The target was a DinB-like domain-containing protein from Flavobacterium.

Target sequence: MSIQIINQLESALGETVALLSSFNEEQINKIPFEGSWTAAQVGRHLYKSEADIDQLFYAPAQPAGRQPDERAEGLKQILLDYSTKMKSPDFIIPEDMEFDKARLITSLAEANDKMLKAVSGTDLTDIAPLEDGNPLQGSTKLEVVHFITYHTMRHNHQINKIKEIVQ

Starting nanobody (both chains numbered sequentially): QVQLQESGGGLVQAGGSLRLSCAASERILDFHGMGWYRQAPGKEREFVATIFFIGILLYADSVKGRFTISRDNAKNTVYLQMNSLKPEDTAVYYCAAIERRGGKEVYYWGQGTQVTVSS

The predicted pose of the binder on its target:
């Protein structure tokens, strides 16, 4: 079970890097339509969401007292329904600026490597140490892995839509 | 310039509680994280707690279960609730803002607030 979702995580993270790499410098910073993020801004958002997530996995935590994947299917159905507008806010709004493509991709790749190492090396069954009011409060570390995977897949879908417009 | 102002320190008996506050001159969500450190007389400054940007909590083993870090992002304020205080918690407590520049962490420090726990 954990190996399957970890493989899906690695695949989703790799797809983000591949998608962003496929834009040239002008395209990655091009606004596809009024009110939209650029592909670079989506990448920046993902970076800000992920940069310290390894600390969550390494942090000491409390036993869940329940099945560690109890919430996973619900998260999947919410996040992978691309037809539904998300009421759950993206907590992290990217800066309103242009981003250097190479630096953005390098920073994401570094954050991804740290995350995957931490996920592979830790017991995922404990409750993740998250502040009160966090939408993932009460989730196990394993359920956080599920969330990151599906959240990344959702944004990969968004990047693909942007790519179709700015070609 | 980032400016951090701690408040809420004082004298308290062992077993008591205090709540520290740290007001930041800039948005705390613009930082990688916010934290608390402490320095007792004759000792090096030591880590107490951090709240990372996305809400991940980290505590030193010596305070886990007794201290709670929290924040109010709208007020640009970070808190440290200290319960079950012990004489060994006596220290100057410093607020920290943590920024990442070029893959390295840069720390911005407040002036500190004294916490004294009497027997």
């Amino acid at each position: 079970m954990s190996i399957q979702i970890i493989n899906q995580l690695e695949s989703a993270l790799g797809e983000t890097v591949a998608l962003l790499s496929s834009f040239n410098e002008e395209q990655i910073n091009k606004i596809p339509f009024e009110g939209s993020w650029t592909a670079a801004q989506v990448g920046r958002h993902l970076y800000k969401s992920e940069a310290d997530i390894d600390q969550l996995f390494y942090a000491p935590a409390q036993p869940a007292g329940r099945q560690p994947d109890e919430r996973a299917e619900g998260l999947k159905q919410i996040l992978l329904d691309y037809s539904t507008k998300m009421k759950s806010p993206d907590f992290i709004i990217p800066e309103d600026m242009e981003f250097d493509k190479a630096r953005l991709i390098t920073s994401l790749a570094e954050a991804n490597d740290k995350m995957l190492k931490a996920v592979s090396g830790t017991d995922l069954t404990d409750i993740a140490p998250l502040e009160d009011g966090n939408p993932l409060q009460g989730s196990t570390k394993l359920e956080v892995v599920h969330f990151i995977t599906y959240h990344t897949m959702r944004h990969n879908h968004q990047i693909n839509k942007i790519k179709e417009i700015v070609q | 310039q980032v400016q951090l102002q701690e408040s809420g320190g004082g004298l308290v008996q062992a077993g008591g509680s205090l709540r520290l506050s740290c007001a930041a001159s800039e948005r705390i969500l613009d930082f990688h994280g916010m934290g608390w450190y402490r320095q007792a007389p004759g000792k090096e400054r030591e880590f107490v707690a951090t709240i990372f940007f996305i809400g991940i909590l980290l505590y030193a083993d010596s305070v886990k279960g007794r201290f709670t870090i929290s924040r109010d992002n709208a007020k640009n304020t970070v808190y440290l609730q200290m319960n079950s205080l012990k004489p060994e918690d006596t220290a100057v407590y410093y607020c920290a803002a943590i920024e990442r520049r070029g893959g390295k962490e840069v720390y911005y420090w407040g002036q500190g607030t004294q916490v004294t726990v009497s027997s």

All structures and outcomes described here were computed, not measured.

Once p.Ile54Leu + p.Ile56Leu was introduced into the binder's CDR2, the predicted interaction weakened sharply. Ile54 had rested against target Ser49, with a backbone hydrogen bond to target Asn134, and Ile56 against target Ile53 and Leu56. The mutant could not be placed reliably. Since leucine and isoleucine are isomers, side-chain shape probably mattered at one or both positions.

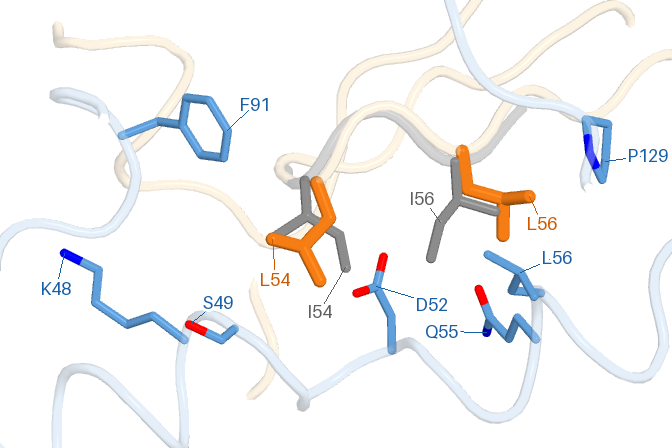
Substitutions p.Ile54Leu + p.Ile56Leu, with old side chains gray, new ones orange and target residues, including Ser49 and Leu56, blue. Only one of the repeated predictions is pictured each time, with dashes for its possible hydrogen bonds; the text goes by what most predictions agree on, which may be fewer bonds.

Per the model, binding after p.His32Tyr + p.Leu57Tyr fell far below the start. In CDR1, His32 had hydrogen-bonded to target Asp52, while Leu57 in CDR2 had lain along target Pro129, Leu130 and Glu131. Either larger ring may have fitted poorly, but no dependable complex emerged to show which.

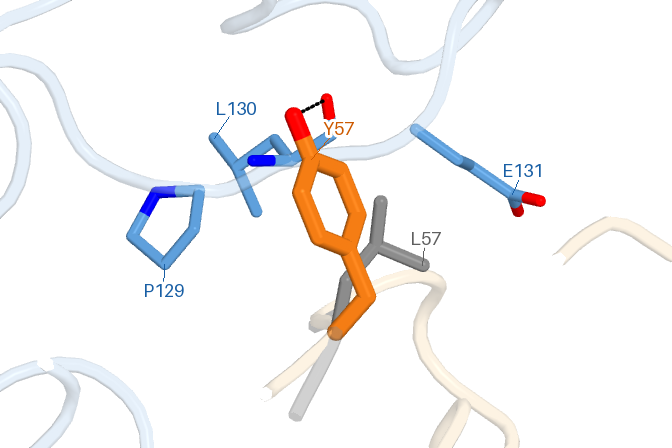
Substitution p.Leu57Tyr beside target Pro129, Leu130 and Glu131.

Under p.Phe53Tyr, predicted affinity hardly moved, and the start remained the running best. This CDR2 ring still leaned on target Lys48, gained a hydrogen bond to its backbone and exchanged target Ile92 for Phe91. The new bond may merely have repaid the cost of taking a hydroxyl out of water.

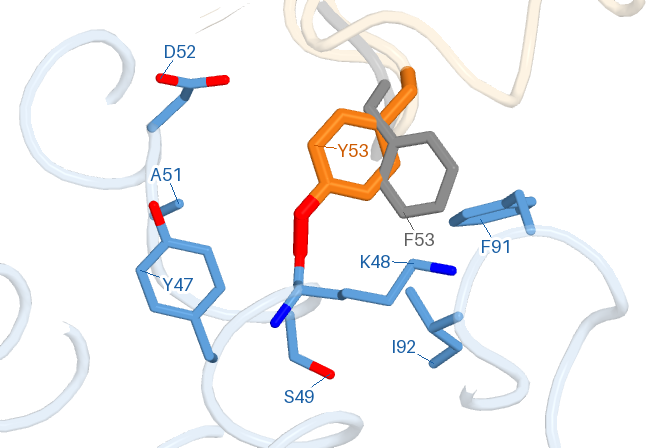
Substitution p.Phe53Tyr near target Lys48, Phe91 and Ile92.

Once p.Phe52His + p.Ile56Glu was introduced, the modelled interaction became much weaker, with no trustworthy placement. Binder Phe52, in CDR2, had contacted target Asp52 and Gln55. Both substitutions increased polarity, and a carboxylate would plausibly be ill suited to the hydrophobic target residues Ile53 and Leu56.

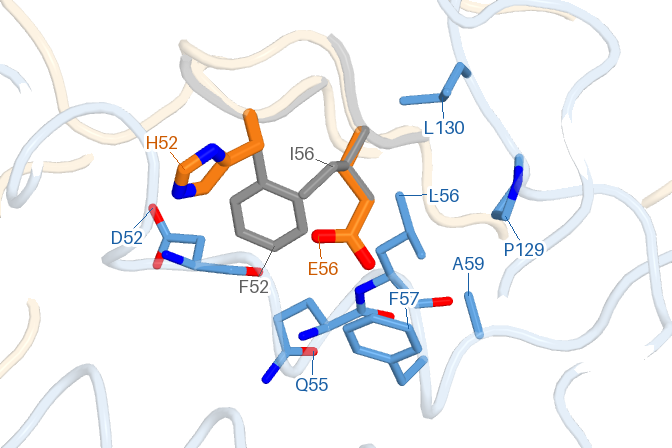
Substitutions p.Phe52His + p.Ile56Glu, laid onto the earlier design's pose, near target Asp52, Gln55 and Leu56.

Modelled binding after p.Phe53Arg + p.Leu58Asn rose greatly, and this mutant became the running best. Arg53 lay against target Lys48 and Phe91, where phenylalanine had met Lys48 and Ile92. Also in CDR2, Leu58 had contacted target Ala59, whereas Asn58 only grazed Ala59 and Pro60. These modest changes did not explain so large a gain, and neither substitution could be credited alone.

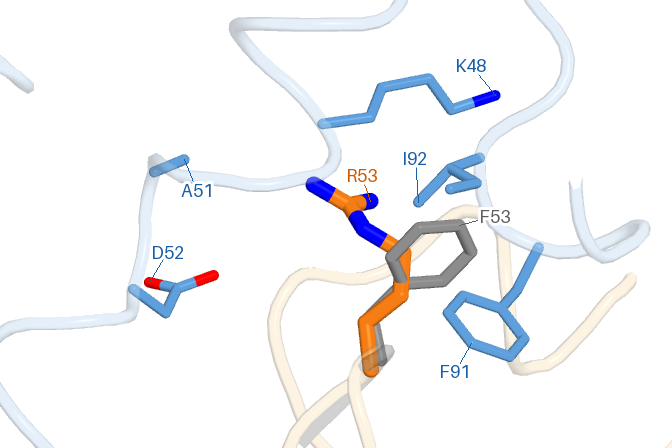
Substitution p.Phe53Arg near target Lys48, Asp52 and Phe91.

Under p.Ile54Leu, computed affinity moved upward, and the substitution was kept. Leu54 retained the contacts with target Ser49 and Phe91 and the backbone bond to Asn134, and also reached target Ile53. Binder Arg53 gained hydrogen bonds to the target backbone at Lys48 and Ala51, and binder Ile56 met target Gln55, although binder Phe52 lost target Asp52. Moving the branch point outward apparently seated the loop better, which cast suspicion on p.Ile56Leu in the earlier pairing.

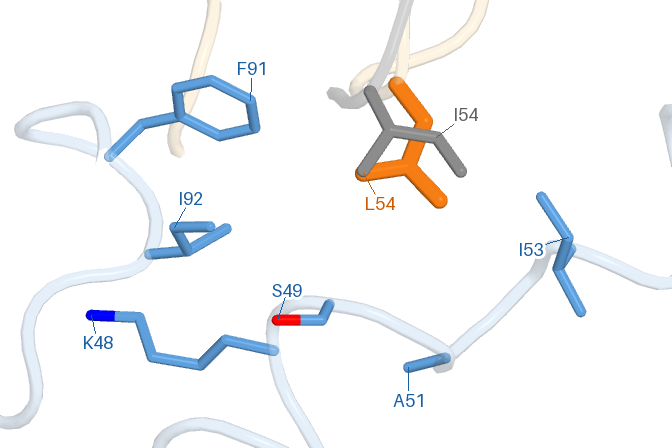
Substitution p.Ile54Leu among target Ser49, Ile53 and Phe91.

With p.Ile56Val + p.Arg100Tyr introduced, the predicted interaction weakened. The shorter Val56 kept target Leu56 but lost Ile53 and Gln55. In CDR3, Tyr100 touched target Asp52 and hydrogen-bonded to Gln55, but could not reproduce the arginine's salt bridge with Asp52. Either the reduced packing or the missing charge could have been responsible.

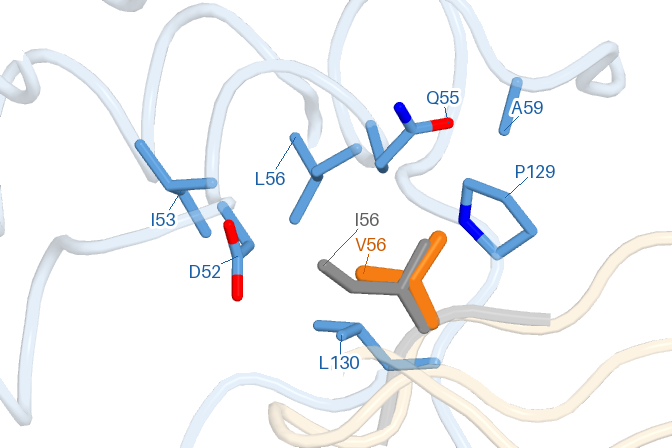
Substitution p.Ile56Val facing target Ile53, Gln55 and Leu56.

Per the model, binding after p.Phe52Leu + p.Gly55His dropped steeply. Phe52 had lain against target Gln55, and Gly55 had bonded backbone to backbone with target Glu131. The mutant's position was uncertain, but glycine permits close approaches and backbone angles that histidine may not have matched.

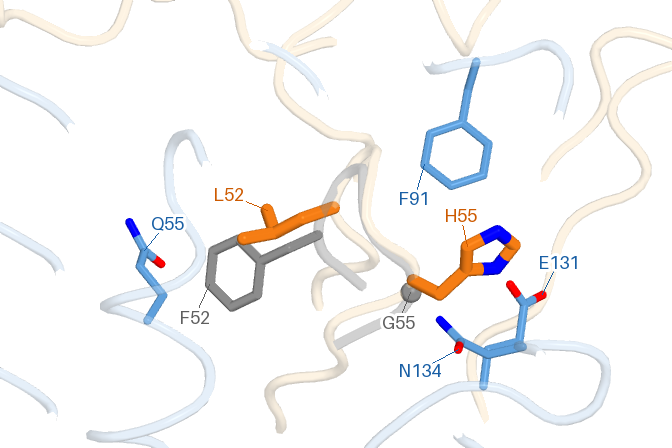
Substitutions p.Phe52Leu + p.Gly55His near target Gln55, Glu131 and Asn134.

Under p.Arg27Trp + p.His32Lys, expected affinity rose, and both CDR1 substitutions were carried forward. Arg27 had lacked a stable partner, whereas Trp27 settled against target Phe91. Lys32 stayed against target Asp52 without the histidine's hydrogen bond, and binder Arg53 lost its bond to target Ala51. Aromatic packing and a positive charge near an aspartate were both plausible contributors.

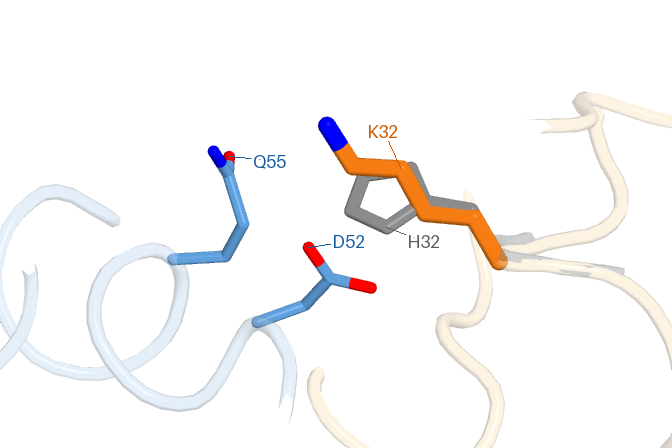
Substitution p.His32Lys beside target Asp52 and Gln55.

Once p.Leu57Tyr + p.Asn58Thr was introduced, the computed interaction weakened. Tyr57 preserved the leucine's backbone bond to target Pro129 and its contacts from Pro129 to Glu131. Thr58 met target Ala59, where asparagine had only brushed Pro60. Binder Arg53 regained its bond to target Ala51, but binder Ile56 parted from target Ile53, a hydrophobic loss that perhaps outweighed the additions.

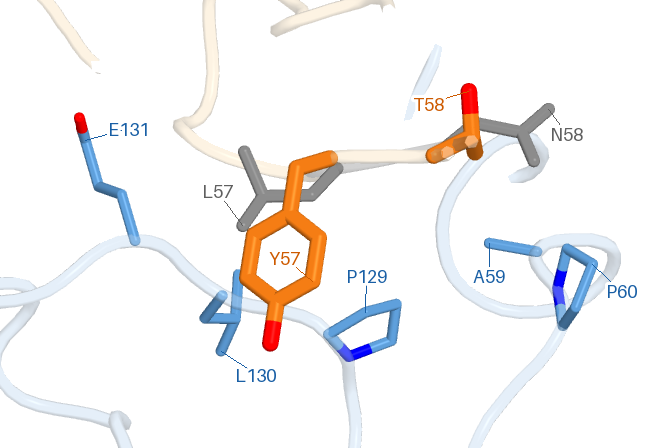
Substitutions p.Leu57Tyr + p.Asn58Thr near target Ala59, Pro60 and Pro129.

Relative to the running best, predicted binding after p.Arg53Lys + p.Leu57Ile moved far downward. Lys53 kept target Phe91 but lost both packing and hydrogen bonding with Lys48. Ile57 held the backbone bond to target Pro129, yet packed only against Glu131, no longer against Pro129 or Leu130. Conserving charge and hydrophobicity seemed insufficient when shape changed.

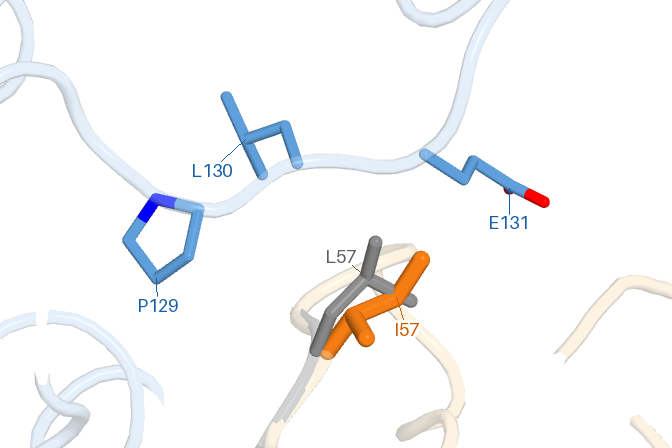
Substitution p.Leu57Ile beside target Pro129, Leu130 and Glu131.

Under the reversion p.Lys32His, modelled affinity declined. Both residues touched target Asp52, and histidine even restored a hydrogen bond to it, so the contacts did not explain the result. This single substitution isolated a preference for lysine, possibly because its more dependable positive charge complemented the aspartate.

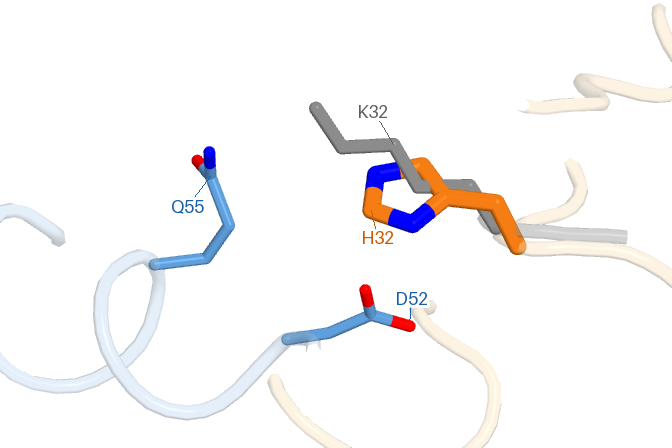
Substitution p.Lys32His beside target Asp52 and Gln55.

Once p.Arg53Trp + p.Ile56Leu was introduced, the predicted interaction weakened severely, leaving no credible arrangement of the complex. Arg53 had bonded to the backbone of target Lys48, and Ile56 had fitted against target Ile53, Gln55 and Leu56. The rigid indole, the altered branching or both may have disrupted that fit.

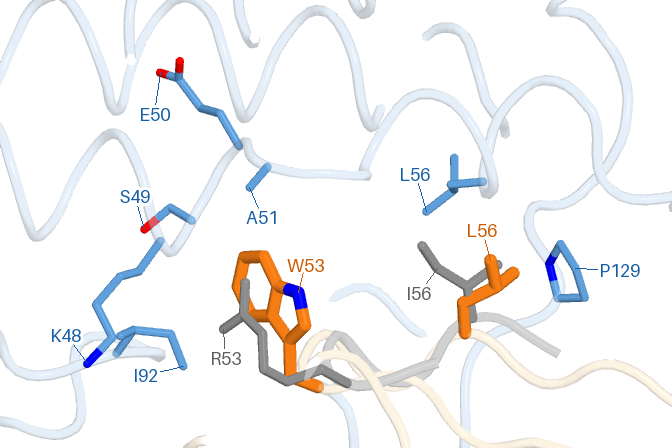
Substitutions p.Arg53Trp + p.Ile56Leu near target Lys48, Ala51 and Leu56.

Per the model, binding after p.Trp27Arg + p.Leu54Phe moved downward. Arg27 traded the contact with target Phe91 for a salt bridge to Asp90. Phe54 kept target Ile53, Phe91 and the backbone bond to Asn134, but exchanged Ser49 for Leu136. Binder Arg53 also lost its bond to target Lys48, suggesting that the larger ring might have displaced its neighbor.

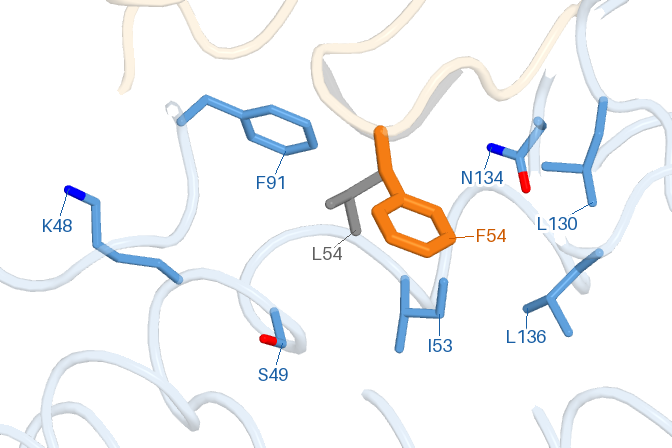
Substitution p.Leu54Phe among target Ile53, Phe91 and Leu136.

Under p.Leu54Lys + p.Ile56Leu, computed affinity fell sharply. Lys54 kept target Ser49 and Asn134, touched Glu50 and bonded to the backbones of Lys48 and Ala51, but gave up Ile53 and Phe91. Binder Arg53 lost its own bond to target Lys48. The binder's new Leu56 gained target Ala59 and Pro129 while also leaving Ile53. Extra polar bonds apparently could not compensate for abandoning that hydrophobic residue.

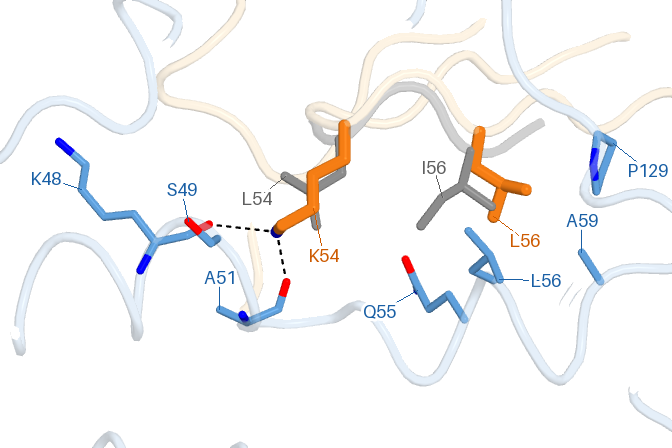
Substitutions p.Leu54Lys + p.Ile56Leu near target Lys48, Ala51, Leu56 and Pro129.

With p.Phe52Trp + p.Leu57Phe introduced, the modelled interaction weakened greatly. Trp52 still met target Gln55, and Phe57 retained the leucine's contacts along target Pro129 to Glu131. Binder Ile56, however, lost target Ile53. Bulkier residues may have shifted the loop, although the contacts only partly accounted for so large a decline.

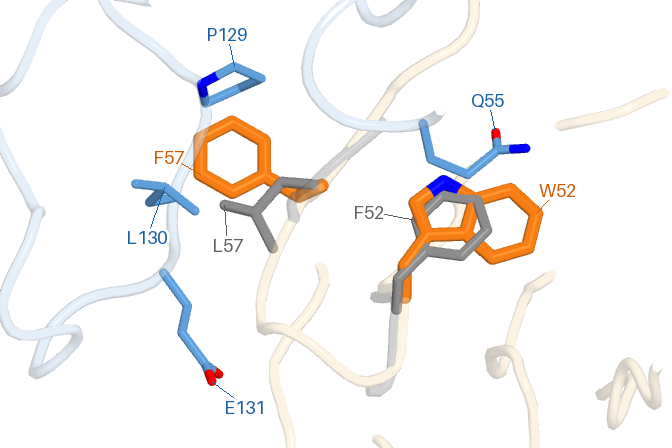
Substitutions p.Phe52Trp + p.Leu57Phe near target Gln55, Pro129 and Glu131.

Predicted binding after p.Ile56Leu + p.Leu57Tyr sank far below the running best, and no reliable binding mode was found. The original pair had spanned the target helix at Ile53 to Leu56 and the target loop at Pro129 to Glu131. Both replacements had appeared in other unfavorable mutants, suggesting a poor fit, though neither was tested alone.

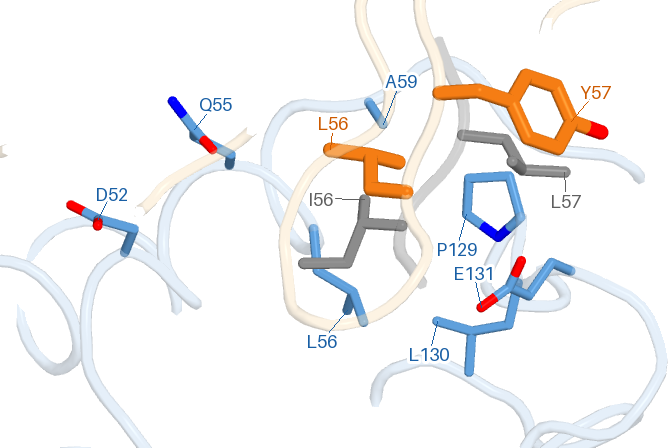
Substitutions p.Ile56Leu + p.Leu57Tyr near target Gln55, Leu56, Pro129 and Glu131.

The best design overall carried p.Arg27Trp + p.His32Lys + p.Phe53Arg + p.Ile54Leu + p.Leu58Asn. Its interface was modelled with confidence, and it was predicted to bind far better than the start.

Final sequence: QVQLQESGGGLVQAGGSLRLSCAASEWILDFKGMGWYRQAPGKEREFVATIFRLGILNYADSVKGRFTISRDNAKNTVYLQMNSLKPEDTAVYYCAAIERRGGKEVYYWGQGTQVTVSS

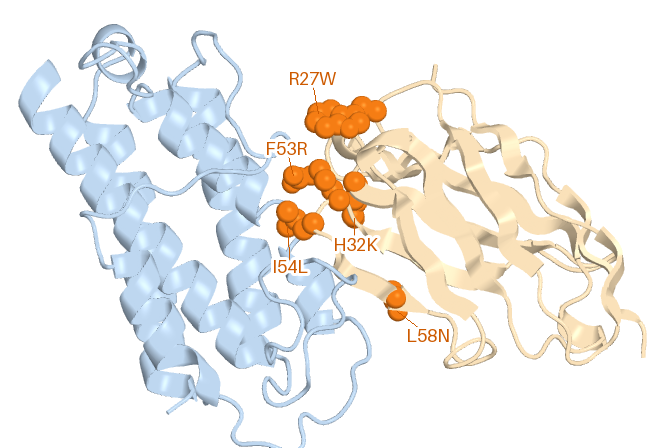
The final complex, with the target pale blue, the binder pale orange and side chains differing from the start as orange spheres.

The predictions favored an interface carried by the binder's CDR2, with aliphatic side chains of particular shapes: Leu54 against target Ser49, Ile53 and Phe91, Ile56 against target Ile53, Gln55 and Leu56, and Leu57 along target Pro129 to Glu131. Backbone bonds tied binder Leu54, Gly55 and Leu57 to target Asn134, Glu131 and Pro129, respectively, while binder Phe52 covered target Gln55. Binder Arg53, bonded to the backbone of target Lys48, was favored jointly with Asn58.

Around this core, the favored design set positive side chains against target acids: Lys32 and Arg100 at Asp52, and framework Arg71 at Glu131. Binder Trp27 and Leu29 lay against target Phe91, though the tryptophan's contribution was never isolated. The predictions disfavored mutants that replaced binder Phe52, Gly55, Ile56 or Leu57, or that lost packing on target Ile53, with the caveat that all of these carried paired substitutions. An added hydrogen bond was not in itself a sign of stronger predicted binding.